The target was the cell division protein SepF, with the sequence: MNAKMVFKGLSKALGLSRDMDVNEFMSAAEAEDVDAMHDAADFYVKPISLQTEADVKIVEEELANKNIVLLNITPIARNPQKLKDAINALRQNVIKINGDIARISDNTILLTPSKVKIVKKKR

The starting binder was a nanobody (VHH), with the sequence: QLQLVESGGGLVQAGGSMRLSCAASGFTYDDIFGWHRQAPGKQRELVAKIFLAATYYDDSVKGRFTISRDNTKNTVYLQMNSLKVEDTAVYYCAAEDWSGPDTKRYWGQGTQVTVSS

The site on SepF comprised a helix bearing Asn88, Arg91, Gln92 and Ile95, a strand from Asp100 to Ser105, and a basic tail from Lys120 to Arg123. The nanobody's first two complementarity-determining loops, CDR1 and CDR2, faced the helix, while CDR3 lay against the strand and tail. Residues are numbered sequentially along each chain, without an antibody numbering scheme.

Every structure was computed, and every statement about binding was inferred from those predictions rather than measured. Each round mutated the best design so far, the incumbent, and was judged against it.

## Round 1: Positions 32 and 54

Mutating isoleucine 32 to glutamate and alanine 54 to histidine made the nanobody much less likely to bind, by the model. Both original residues had rested against the target's Ile95. Glu32 only grazed it, and His54 gave up the target's Ile95 and Lys96 while hydrogen-bonding to Gln92. Poorer cover of the hydrophobic Ile95 was a plausible cause.

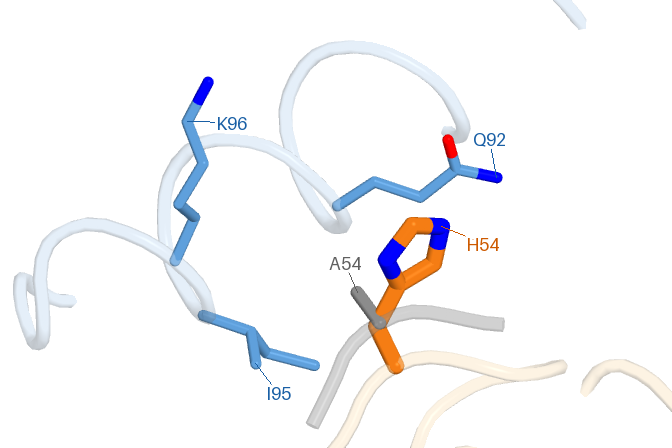
Alanine 54 to histidine beside the target's Gln92, Ile95 and Lys96, with the old side chain gray, the new one orange and target residues blue. Dashes in these pictures mark polar contacts in a single prediction; the text goes by what most predictions agree on, which may be fewer bonds.

## Round 2: Positions 56 and 105

Tyrosine 56 to threonine, with arginine 105 to aspartate, was predicted to be harmful. The shorter Thr56 still reached the target's Ile95 but lost both packing and a hydrogen bond with Asn98. Asp105 removed a positive charge from beside the target's Lys120, apparently without enough benefit to compensate.

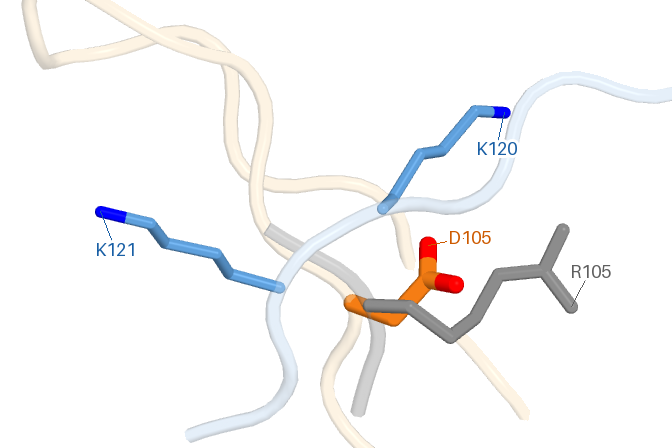
Arginine 105 to aspartate, with the target's Lys120 and Lys121.

## Round 3: Positions 54 and 105

Changing alanine 54 to serine and arginine 105 to glutamate was predicted to be harmless but no help, so the starting design remained the incumbent. Ser54 traded contact with the target's Ile95 for a hydrogen bond to Gln92. Glu105 lay against the target's Lys120 and Lys122, but the binder's Arg44 now approached the like-charged Lys122. Gains and losses may have cancelled.

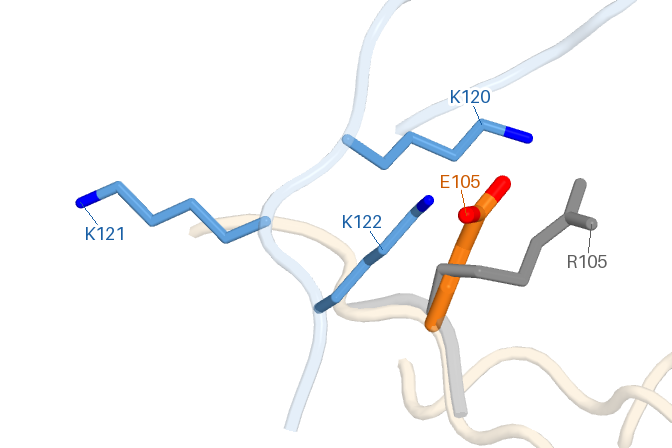
Arginine 105 to glutamate, with the target's Lys120, Lys121 and Lys122.

## Round 4: Positions 51 and 56

With phenylalanine 51 changed to asparagine and tyrosine 56 to leucine, the model found binding far less likely. The variant could not be placed reliably, so its contacts were unknown. Phe51 had spanned the target's Asn88, Arg91, Gln92 and Ile95, and Tyr56 had covered Ile95 and Asn98. Removing both rings probably took away much of the surface that held the helix.

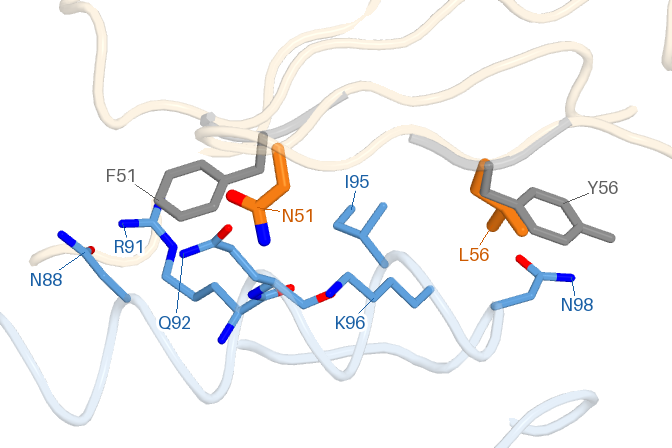
Phenylalanine 51 to asparagine and tyrosine 56 to leucine, overlaid on the incumbent's pose near the target's Arg91, Ile95 and Asn98.

## Round 5: Positions 30 and 49

Aspartate 30 to glutamate and lysine 49 to leucine were together predicted to be very harmful. Again, no trustworthy arrangement of the complex emerged. The backbone of Asp30 had hydrogen-bonded to the target's Arg91, and Lys49 to the target's backbone at Gly99. A leucine side chain cannot donate that bond, although the two mutations' effects could not be separated.

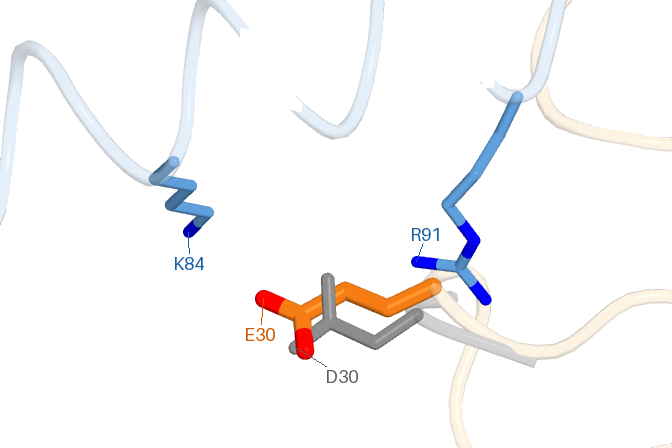
Aspartate 30 to glutamate, overlaid on the incumbent's pose beside the target's Lys84 and Arg91.

## Round 6: Positions 96 and 104

Mutating glutamate 96 to aspartate and lysine 104 to histidine made binding more likely, by the model, and this variant became the incumbent. Asp96 preserved the salt bridge to the target's Lys120 and stayed near its like-charged Asp100. His104 touched the target's Lys121 in addition to Arg123. Replacing lysine with a mostly neutral ring may have eased repulsion from the basic tail, though neither mutation was tested alone.

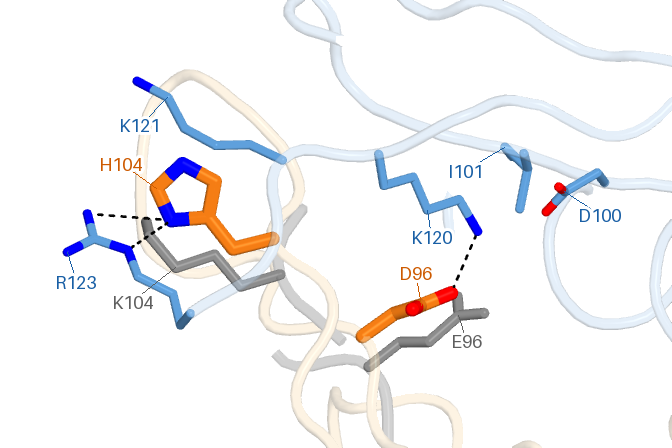
Glutamate 96 to aspartate and lysine 104 to histidine, with the target's Asp100, Lys120, Lys121 and Arg123.

## Round 7: Positions 51 and 101

The pairing of phenylalanine 51 to tryptophan with proline 101 to tyrosine was predicted to be strongly harmful. Trp51 met the same helix residues as before, but its neighbour Leu52 lost the target's Asn88 and Gln92. Pro101 had made a backbone hydrogen bond with the target's Ser105, whereas Tyr101 made one with Arg103. The larger residues seemed to have displaced parts of both loops.

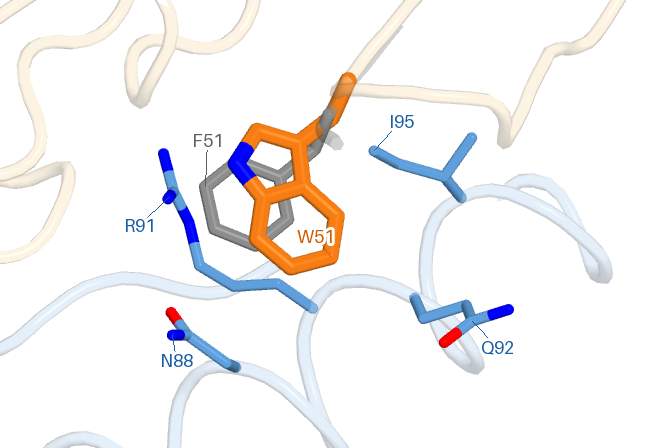
Phenylalanine 51 to tryptophan, with the target's Asn88, Arg91, Gln92 and Ile95.

## Round 8: Positions 52 and 103

Leucine 52 to aspartate, with threonine 103 to aspartate, left the nanobody less likely to bind in the model. Asp52 exchanged packing against the target's Asn88 and Gln92 for a hydrogen bond to Gln92. Asp103 lost the backbone-to-backbone bond with the target's Arg103, and the binder's Pro101 lost its bond to Ser105, suggesting looser pairing of CDR3 with the strand.

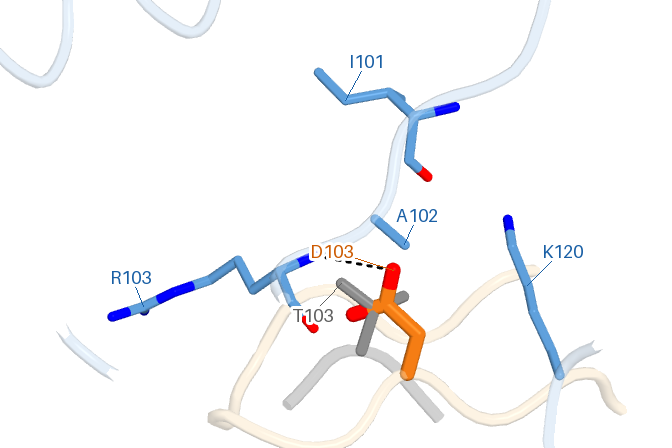
Threonine 103 to aspartate, with the target's Ala102, Arg103 and Lys120.

## Round 9: Positions 29 and 52

Tyrosine 29 to glutamate and leucine 52 to glutamate were jointly predicted to be helpful, and both were carried forward. Glu52 replaced the leucine's packing with a hydrogen bond to the target's Gln92, while position 29 made no lasting contact before or after. The added negative charge may have suited this basic site, but the contacts alone did not explain the gain.

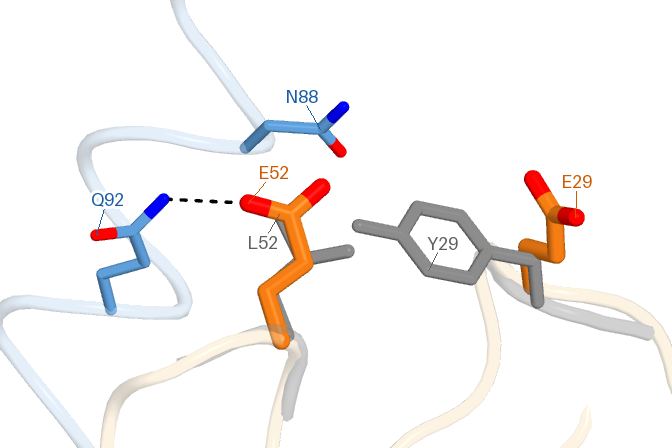
Leucine 52 to glutamate and tyrosine 29 to glutamate, with the target's Asn88 and Gln92.

## Round 10: Positions 103 and 105

Changing threonine 103 to tryptophan and arginine 105 to glutamate lowered the modelled likelihood of binding. Trp103 touched more of the target but lost the threonine's hydrogen bonding to the backbone of its Arg103. Glu105 kept the backbone bonds to the target's tail and had been tolerated in round 3, which made the tryptophan the likelier cause.

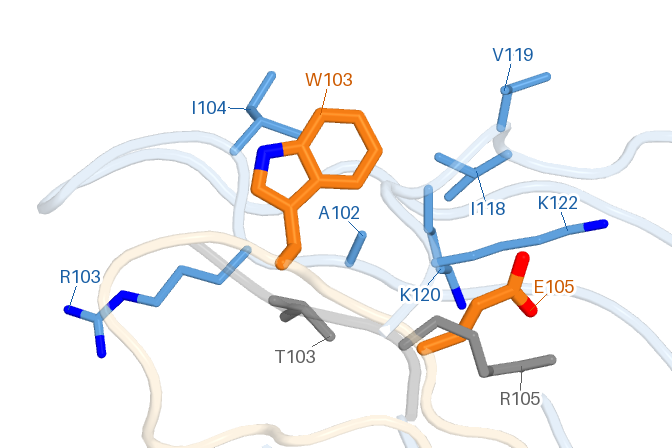
Threonine 103 to tryptophan and arginine 105 to glutamate, with the target's Ala102, Arg103, Ile104, Lys120 and Lys122.

## Round 11: Positions 51 and 105

Phenylalanine 51 to leucine, combined with arginine 105 to alanine, was predicted to do considerable harm. Leu51 retained the target's Arg91 and Ile95 but no longer reached Asn88 or Gln92. Ala105 preserved the backbone bonds to the target's Lys121 and Arg123. The contacts suggested that position 51 needed the breadth of a ring as well as hydrophobicity.

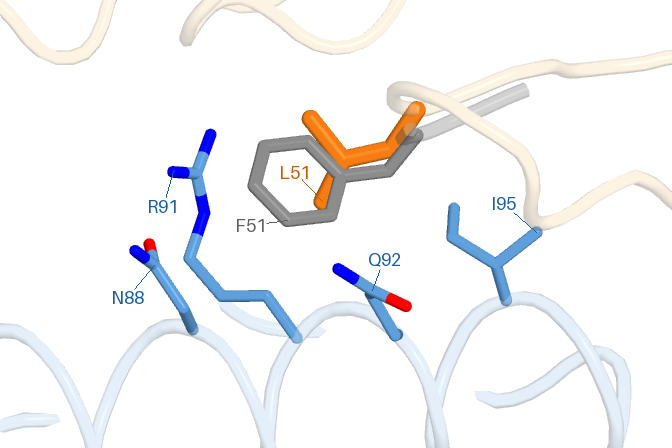
Phenylalanine 51 to leucine, with the target's Asn88, Arg91, Gln92 and Ile95.

## Round 12: Positions 56 and 103

After mutation of tyrosine 56 to phenylalanine and threonine 103 to proline, the model judged binding less likely. Phe56 kept its packing but, lacking a hydroxyl, lost the hydrogen bond to the target's Asn98. Pro103, with neither a backbone NH nor a hydroxyl to donate, stopped bonding to the target's Arg103, although it gained a backbone bond to Lys121. Either loss could have mattered.

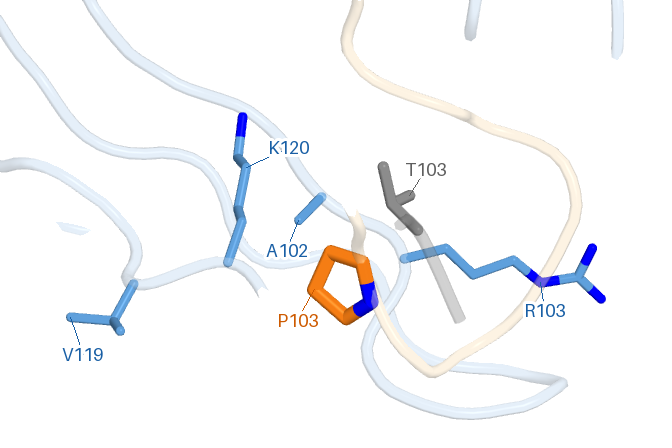
Threonine 103 to proline, with the target's Ala102, Arg103 and Lys120.

## Round 13: Positions 32 and 51

Isoleucine 32 to asparagine, with phenylalanine 51 to tryptophan, was predicted to be harmful. Asn32 hydrogen-bonded to the target's Arg91, which Ile32 had leaned on in the incumbent, and Trp51 reached no new partners. The binder's Trp98 meanwhile lost the target's Ile87 and Ile109, so the new polar contacts may have come at the expense of hydrophobic burial.

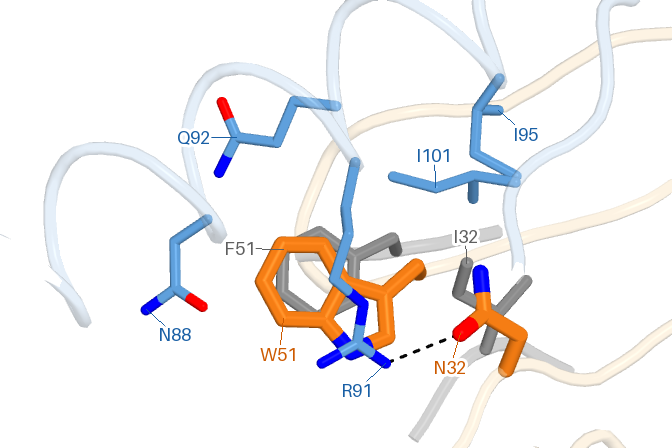
Phenylalanine 51 to tryptophan and isoleucine 32 to asparagine, with the target's Asn88, Arg91, Gln92 and Ile95.

## Round 14: Positions 52 and 103

Mutating glutamate 52 to aspartate and threonine 103 to aspartate made binding much less likely, by the model. Asp52 still hydrogen-bonded to the target's Gln92. As in round 8, Asp103 kept a bond to the backbone of the target's Arg103 but lost the backbone-to-backbone pairing. That loss was a plausible cause, although the two aspartates were never tried apart.

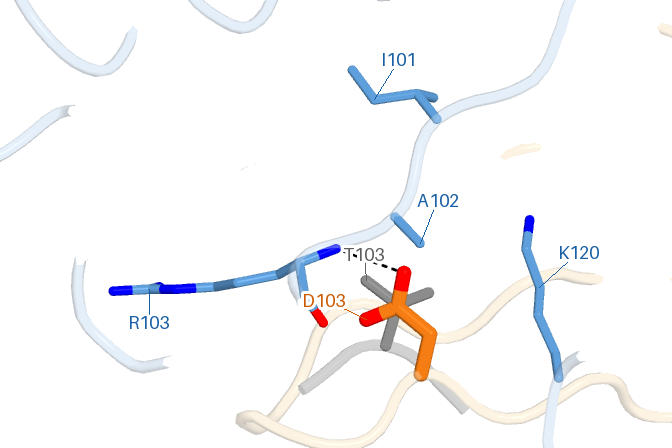
Threonine 103 to aspartate, with the target's Ile101, Ala102, Arg103 and Lys120.

## Round 15: Positions 51 and 102

Phenylalanine 51 to tyrosine and aspartate 102 to valine gave a variant more likely to bind, by the model, and it replaced the incumbent. Tyr51 preserved the ring's packing and added hydrogen bonds to the target's Asn88 and Arg91. Val102 made only glancing contact, giving up a salt bridge to the target's Lys121. The new hydroxyl offered the readiest explanation, but its effect was not isolated.

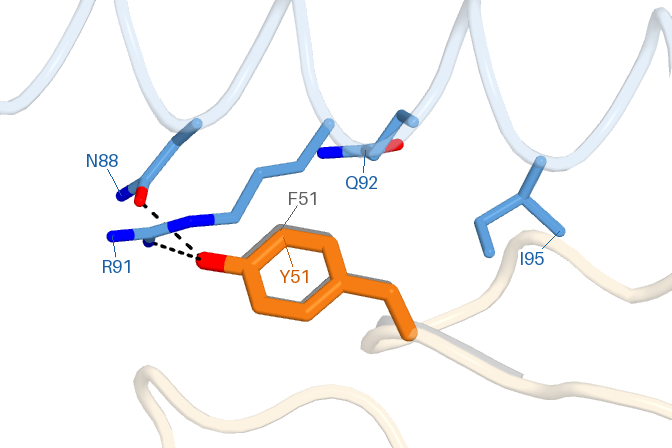
Phenylalanine 51 to tyrosine, with the target's Asn88, Arg91, Gln92 and Ile95.

## Round 16: Positions 30 and 103

Aspartate 30 to tyrosine, with threonine 103 to methionine, was predicted to be severely harmful. In the incumbent, Asp30 had held the target's Arg91 through a salt bridge and a backbone hydrogen bond, whereas Tyr30 merely lay against it. Met103 lost the hydrogen bonding to the target's Arg103. The variant thus appeared to weaken its hold on helix and strand at once.

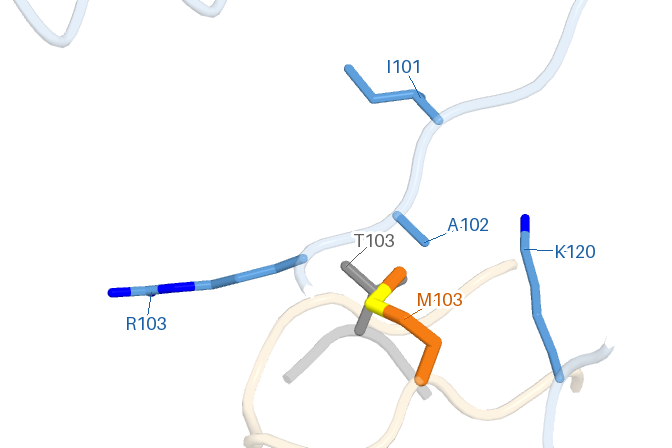
Threonine 103 to methionine, with the target's Ala102, Arg103 and Lys120.

## The resulting design

The best design was that of round 15, which was far more likely to bind than the start, by the model. It carried Asp96 and His104 from round 6, Glu29 and Glu52 from round 9, and Tyr51 and Val102 from round 15.

Its sequence was: QLQLVESGGGLVQAGGSMRLSCAASGFTEDDIFGWHRQAPGKQRELVAKIYEAATYYDDSVKGRFTISRDNTKNTVYLQMNSLKVEDTAVYYCAADDWSGPVTHRYWGQGTQVTVSS

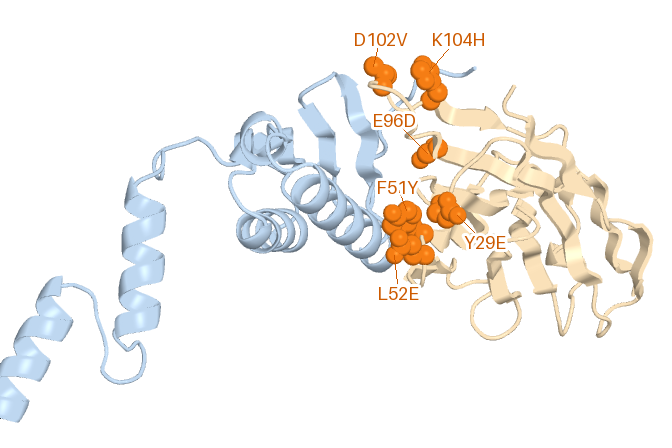
The whole final complex, with SepF pale blue, the nanobody pale orange and side chains that differ from the start as orange spheres.

## What the predictions favored

Against the SepF helix, the predictions favored aromatic rings able to hydrogen-bond, with tyrosine at binder positions 51 and 56, supported by nonpolar Ile32 and small Ala54. Around them, the binder's Asp30, Lys49 and Glu52 bonded to the target's Arg91, Gly99 and Gln92, respectively. Along the strand, the favored designs kept the backbone pairing of the binder's Pro101 and Thr103, beside Trp98, which packed extensively but was never varied. At the basic tail, they placed an acid at binder position 96 and histidine at 104, while position 105 kept backbone bonding with every side chain tried.

Because mutations always came in pairs, these preferences remained inferences. The changes to avoid, on the predictions, were shrinking binder position 51 or enlarging it to tryptophan, making position 32 polar, and replacing Asp30, Tyr56 or Thr103. Added negative charge was not favored everywhere on this basic site, and neither charge nor bulk appeared to make up for lost backbone pairing with the strand.